Q: The target is fluoroacetyl-CoA thioesterase from Streptantibioticus cattleyicolor.

Target sequence: MKDGMRVGERFTHDFVVPPHKTVRHLYPESPEFAEFPEVFATGFMVGLMEWACVRAMAPYLEPGEGSLGTAICVTHTAATPPGLTVTVTAELRSVEGRRLSWRVSAHDGVDEIGSGTHERAVIHLEKFNAKVRQKTPAG

Starting minibinder: STEAIRKALNGQSDEQFRKNWDYAFEHYTPEEVAELARYTARYLNEDKKRLLAELLREAAEAAR

The predicted pose of the binder on its target:
């Protein structure tokens, strides 16, 4: 990972919620989710927070590097219908070797809808993929 | 609730409404834009419906 990421630096990412990011779309197989309100799903909000962190760190990755999330601890405190913009703010809290810790929050223009922490690890993509292949031997 | 959805969508300024739809036009397929339009039209007041119709017309013209 390149030098220059600063602790306390903030990155924002905007996303207009489409209908296919509502609760029923988390697992189309689930008849239970199909009955729930058509609002931005917590799981997709988590994914959006991850994406904001991924975007923030992208300029600092070396060729062949990527990142994976290793922890997420957030609350989701207000509902957002499709059509509103969610703005995620990601703030770098620490860098310890290949481990980055983030404060994340989301606002939909009406309410703060979620906040908490997220951790990501920088990985070497080919090395990681090789390790994953060893986990599921060919049958 | 339905009433909360109506308040949130109709409470947007015209400027914010246009900005949100411009985002959708830029990042979503025509099918996804149509789905979003159908969803929101269930809740939009008449002023916002007219604005949406104009924005959809403008987006179709720009796609030429």
């Amino acid at each position: 990972m390149k030098d220059g990421m600063r602790v306390g630096e903030r990155f924002t990412h905007d996303f207009v919620v489409p209908p296919h990011k509502t609760v029923r779309h988390l697992y189309p197989e689930s008849p239970e989710f199909a009955e729930f309100p058509e609002v931005f799903a917590t799981g997709f909000m988590v994914g959006l927070m991850e994406w904001a962190c991924v975007r923030a760190m992208a300029p600092y990755l070396e060729p062949g590097e990527g990142s994976l999330g290793t922890a997420i601890c957030v609350t989701h405190t207000a509902a957002t219908p499709p059509g509103l913009t969610v703005t995620v703010t990601a703030e770098l809290r620490s860098v310890e070797g290949r481990r980055l810790s983030w404060r994340v929050s989301a606002h939909d223009g009406v309410d703060e809808i979620g906040s908490g922490t997220h951790e990501r690890a920088v990985i070497h993509l080919e090395k990681f993929n090789a390790k994953v292949r060893q986990k599921t031997p060919a049958g | 609730s339905t009433e909360a959805i109506r308040k949130a969508l109709n409470g947007q300024s015209d400027e914010q409404f246009r900005k949100n739809w411009d985002y959708a036009f830029e990042h979503y397929t025509p099918e996804e834009v149509a789905e979003l339009a159908r969803y929101t039209a269930r809740y939009l007041n008449e002023d916002k419906k007219r604005l949406l119709a104009e924005l959809l017309r403008e987006a179709a013209e720009a796609a030429r």

A: All structures and outcomes here are computed predictions, not measurements.

Q: The first candidate changes binder Asn20 to Trp, Tyr23 to Phe and Tyr28 to Phe. What happens?

A: Asn20 hydrogen-bonds to the target's Thr85 and Gly83 backbone and touches Val16. Tyr23 rests against target Phe15 and Val16, while Tyr28 hydrogen-bonds to the Val16 backbone and touches Pro18. The candidate ranks far lower, with no reliable placement on the target. Lost hydrogen bonds or tryptophan's bulk could be responsible.

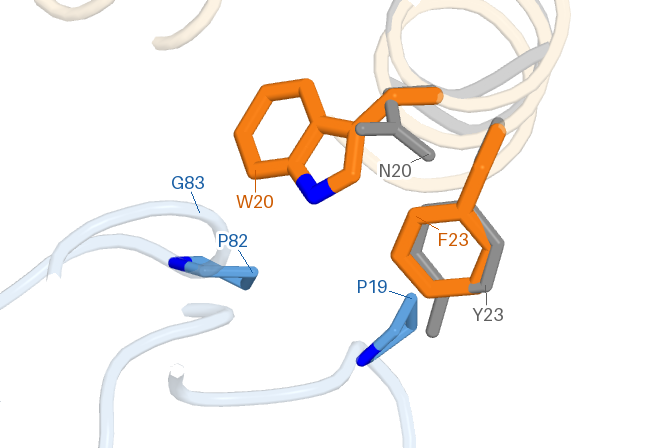
Asn20 to Trp and Tyr23 to Phe, with the old binder overlaid on the new pose: old side chains gray, new ones orange, and target Pro19, Pro82 and Gly83 blue. The close-ups each come from a single predicted structure, whose polar contacts are dashed; the text counts only contacts that most of the models share.

Q: What about Asn10 to Ser with Thr40 to Val?

A: Asn10 has no lasting target contact, and Thr40 only grazes target Pro82 and Gly83. Predicted binding is improved, making this the best design so far. Contacts at both positions stay the same, so they don't explain the gain.

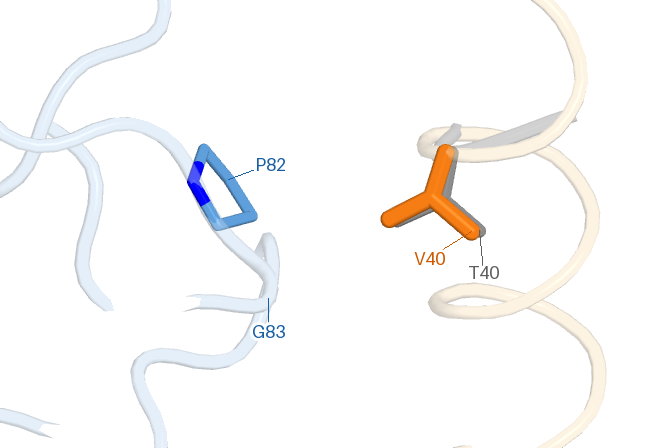
Thr40 to Val, with target Pro82 and Gly83.

Q: Building on that, Gln12 to Tyr and Tyr28 to Phe?

A: Both sit in loops, Gln12 against target Leu84 and Tyr28 against target Val16 and Pro18. This ranks much worse, and the binding position is uncertain. A ring at position 12 may fit poorly, though the replacements aren't separated here.

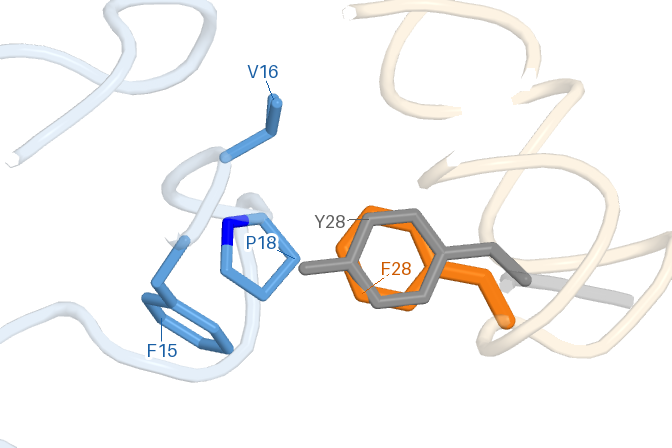
Tyr28 to Phe, with target Phe15, Val16 and Pro18.

Q: How do Ile5 to Arg, Asn20 to Leu and Tyr23 to Val fare?

A: Ile5, in the first helix, touches target Pro81. In the second, Asn20 bonds to target Gly83 and Thr85, and Tyr23 covers Phe15 and Val16. Predicted affinity falls sharply, and no convincing complex emerges. A charge beside proline, missing hydrogen bonds and a lost ring are all plausible causes.

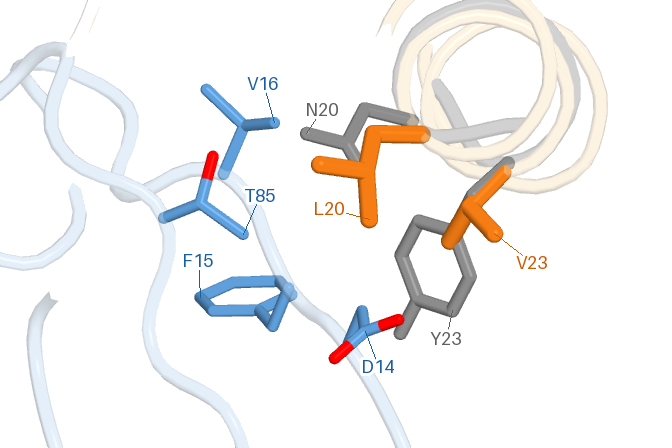
Asn20 to Leu and Tyr23 to Val, the old binder overlaid on the new pose, with target Asp14, Phe15, Val16 and Thr85.

Q: And Asn20 to Tyr alone?

A: This removes the amide linking the target's Gly83 backbone and Thr85. The candidate ranks far lower and cannot be placed reliably. Tyrosine is probably too large to reproduce those short-range hydrogen bonds.

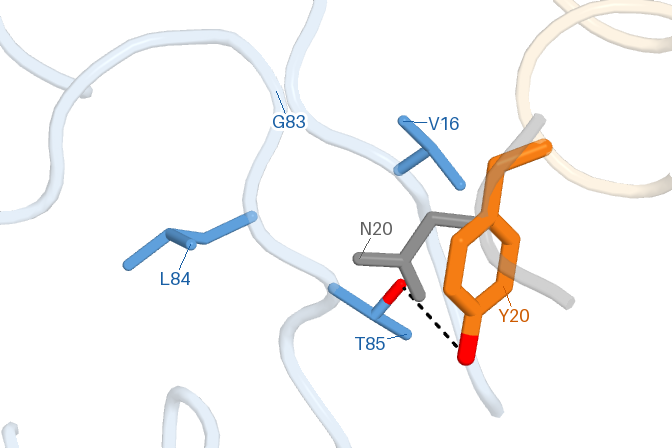
Asn20 to Tyr, with target Val16, Gly83, Leu84 and Thr85.

Q: What comes of Gln16 to Thr with Tyr28 to Phe?

A: Binder Gln16 brushes target Thr85, and Tyr28 bonds to the target's Val16 backbone. Predicted binding is essentially unchanged, and neither replacement is kept. Thr16 makes no regular contact, while Phe28 lies against target Val16 and Pro18 without the bond. Binder Leu9 also loses target Leu84. The ring's packing may partly compensate in this combination.

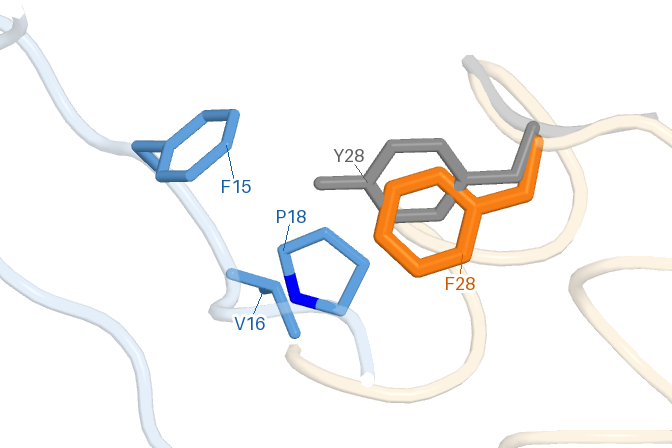
Tyr28 to Phe, beside target Phe15, Val16 and Pro18.

Q: What about Glu32 to Tyr and Glu35 to Met?

A: These third-helix glutamates touch target His20 and Pro19, respectively. Predicted binding is greatly reduced, with no dependable bound arrangement. This target loop may prefer polar or acidic neighbours to more hydrophobic ones.

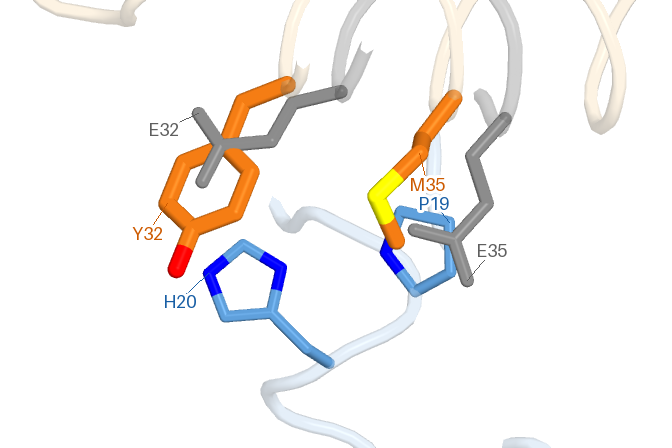
Glu32 to Tyr and Glu35 to Met, with target Pro19 and His20.

Q: And Asn20 to Met, Tyr23 to Leu and Glu32 to Gln?

A: On the target, Asn20 bonds to Gly83 and Thr85, Tyr23 meets Phe15 and Val16, and Glu32 meets His20. The candidate ranks worse, and its placement is doubtful. Methionine cannot replace the amide's hydrogen bonds, which may contribute, but any of the three could matter.

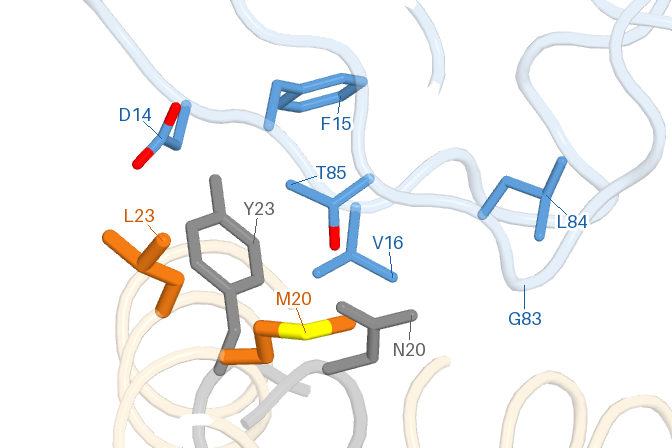
Asn20 to Met and Tyr23 to Leu, with target Phe15, Val16, Gly83 and Thr85.

Q: What do Leu36 to Phe, Tyr39 to Phe and Lys49 to Leu do?

A: Leu36 sits against target Pro19 and Pro82. Tyr39 touches target Glu38 and Pro82 and bonds to the Glu38 backbone, while Lys49 has no stable contact. Predicted affinity falls. Phe36 spans target Val16 through Pro19 and Gly83 but leaves Pro82, and Phe39 keeps its packing without the bond. Binder Tyr28 gains target His20, and binder Glu35 loses Pro19. The larger residue at 36 may shift the fit, despite its extra contacts.

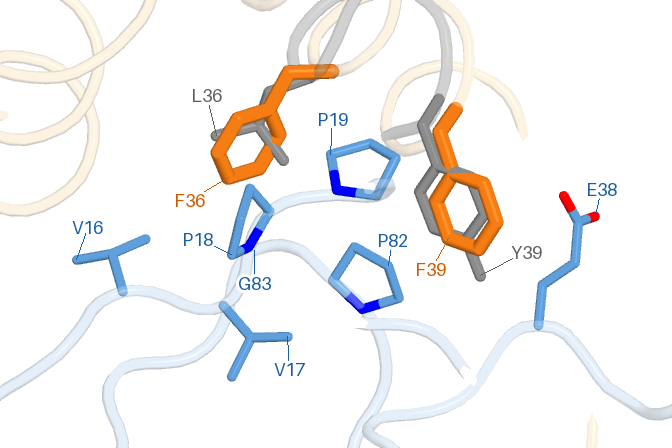
Leu36 to Phe and Tyr39 to Phe, with target Val16 through Pro19, Glu38, Pro82 and Gly83.

Q: How about Leu9 to Tyr, Leu36 to Lys and Val40 to Ser?

A: Leu9 contacts target Pro81, Gly83 and Leu84, Leu36 meets Pro19 and Pro82, and Val40 skims Pro82 and Gly83. This ranks much lower, without a trustworthy pose. That largely nonpolar surface probably suits the aliphatic side chains better than polar or charged ones.

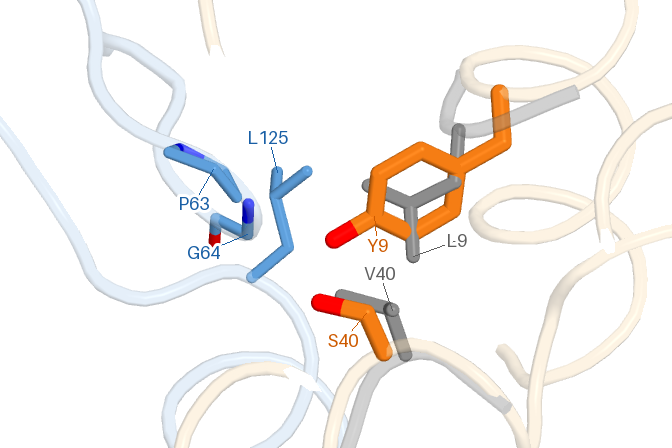
Leu9 to Tyr and Val40 to Ser, the old binder overlaid on the new pose, with target Pro63, Gly64 and Leu125.

Q: What does Tyr39 to Phe do by itself?

A: Tyr39 lies against target Glu38 and Pro82, bonding to the Glu38 backbone. Predicted affinity rises, and this becomes the best design so far. Phe39 retains both packing contacts, suggesting the bond is dispensable. The earlier loss with Phe39 therefore likely involves Phe36 or Leu49.

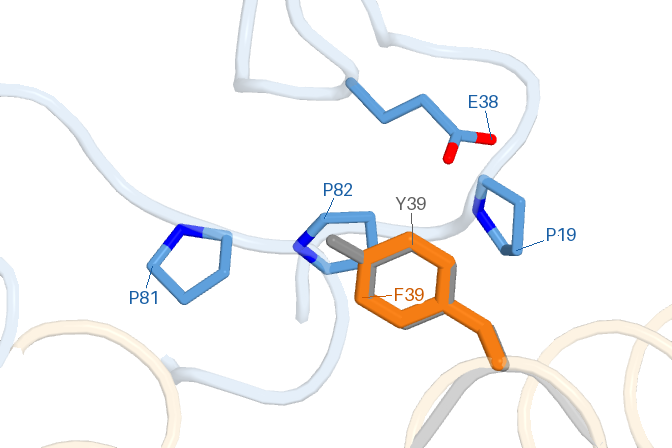
Tyr39 to Phe, with target Pro19, Glu38, Pro81 and Pro82.

Q: From there, Arg6 to Glu, Asp22 to Glu and Phe39 to Tyr?

A: Only Phe39 consistently touches the target, at Glu38 and Pro82. The candidate ranks lower. Tyr39 makes the same contacts, with no hydrogen bond. Its hydroxyl or the charge reversal at position 6 might be costly, but the contacts don't settle it.

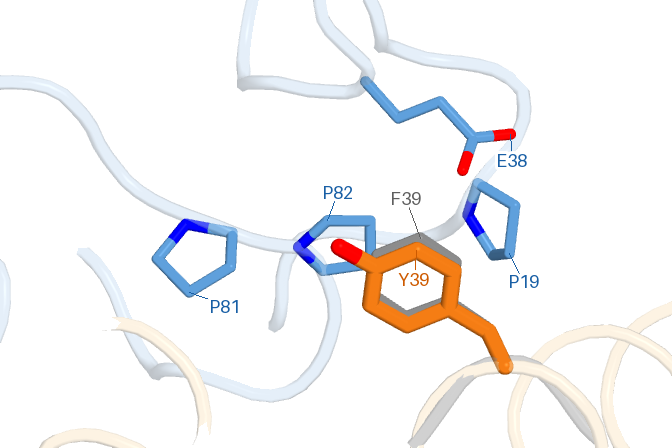
Phe39 to Tyr, with target Pro19, Glu38, Pro81 and Pro82.

Q: And Tyr28 to Phe on its own?

A: Tyr28 bonds to the target's Val16 backbone and leans on Pro18. Predicted binding is reduced. Phe28 touches both but cannot form that bond. Binder Ala8 gains target Pro81, Tyr23 gains packing and a backbone bond with target Asp14, and Asn20 loses target Val16. The hydroxyl seems useful here, although its removal alongside Thr16 is tolerated, so its value probably depends on context.

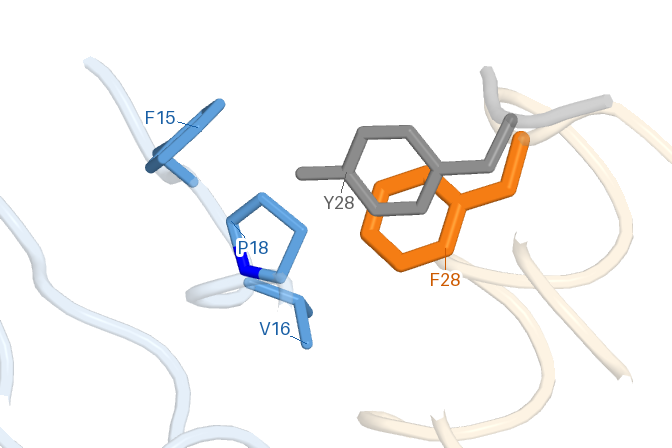
Tyr28 to Phe, near target Phe15, Val16 and Pro18.

Q: What about Leu36 to Trp?

A: Leu36 nestles against target Pro19 and Pro82. With tryptophan the design ranks far worse, and no binding position is clear. Together with the Phe36 candidate, this suggests limited room for a ring.

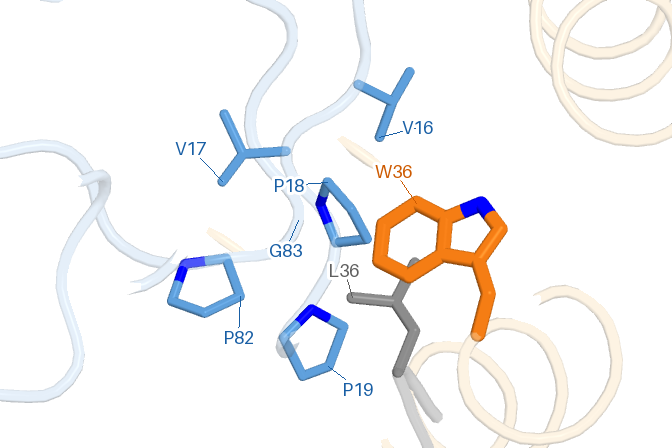
Leu36 to Trp, with target Val16 through Pro19, Pro82 and Gly83.

Q: And Phe17 to Ile, Trp21 to Phe and Phe39 to Tyr?

A: Binder Phe17 and Trp21, in the second helix, lack persistent target contacts, while Phe39 touches target Glu38 and Pro82. The candidate ranks higher and becomes the best design so far. Ile17 and Phe21 also stay off the interface, and Tyr39 adds target Pro81. Since Tyr39 does worse in earlier comparisons, the other replacements may adjust the binder's own packing to suit it, though none is isolated.

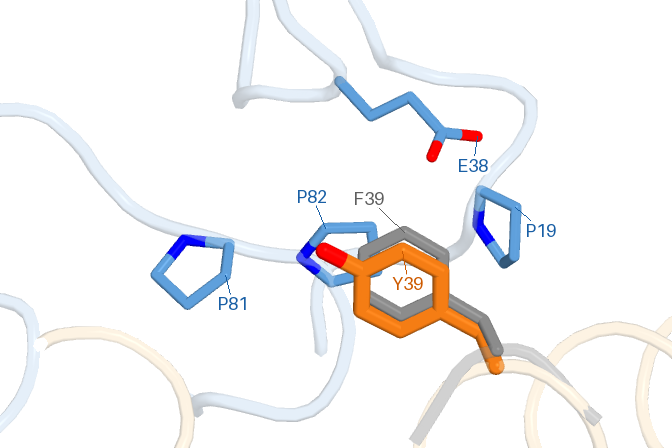
Phe39 to Tyr, beside target Pro19, Glu38, Pro81 and Pro82.

Q: Which design is best overall?

A: That one, which carries Asn10 to Ser, Phe17 to Ile, Trp21 to Phe and Thr40 to Val. It ranks far better than the start, with moderate confidence in its predicted interface.

Final sequence: STEAIRKALSGQSDEQIRKNFDYAFEHYTPEEVAELARYVARYLNEDKKRLLAELLREAAEAAR

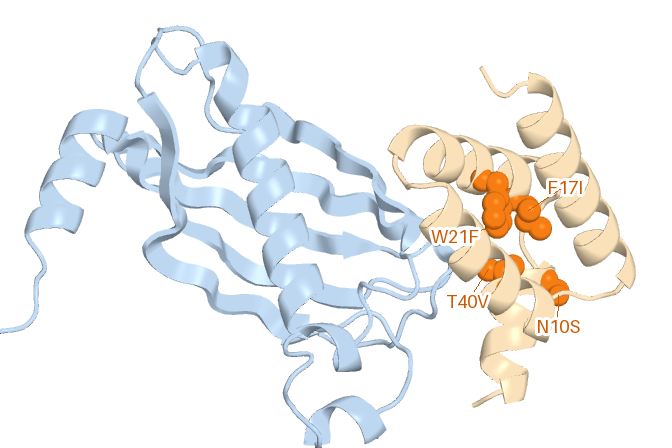
The final complex, with the target pale blue, the binder pale orange and side chains that differ from the start as orange spheres.

Q: What does this target want from a binder?

A: The predictions favor a small amide at binder position 20, bonding to target Gly83 and Thr85, with nonpolar packing nearby. Aliphatic Ile5, Leu9 and Leu36 cover the target's Pro19 and its Pro81 to Leu84 stretch. Tyr23 lies on target Phe15 and Val16, Tyr28 bonds to the Val16 backbone, and position 39 takes Phe or Tyr against target Glu38 and Pro82, depending on context. Binder Glu32 and Glu35 meet target His20 and Pro19, and binder Arg42 forms a salt bridge with target Glu38. Arg42 is never varied, and positions 5, 9, 23, 32 and 35 change only in groups, so their requirements are less certain.

The predictions disfavor large or hydrophobic replacements at 20, rings or lysine at 36, and exchanging both glutamates for hydrophobic residues. They favor preserving this interface while making modest changes beside and behind it.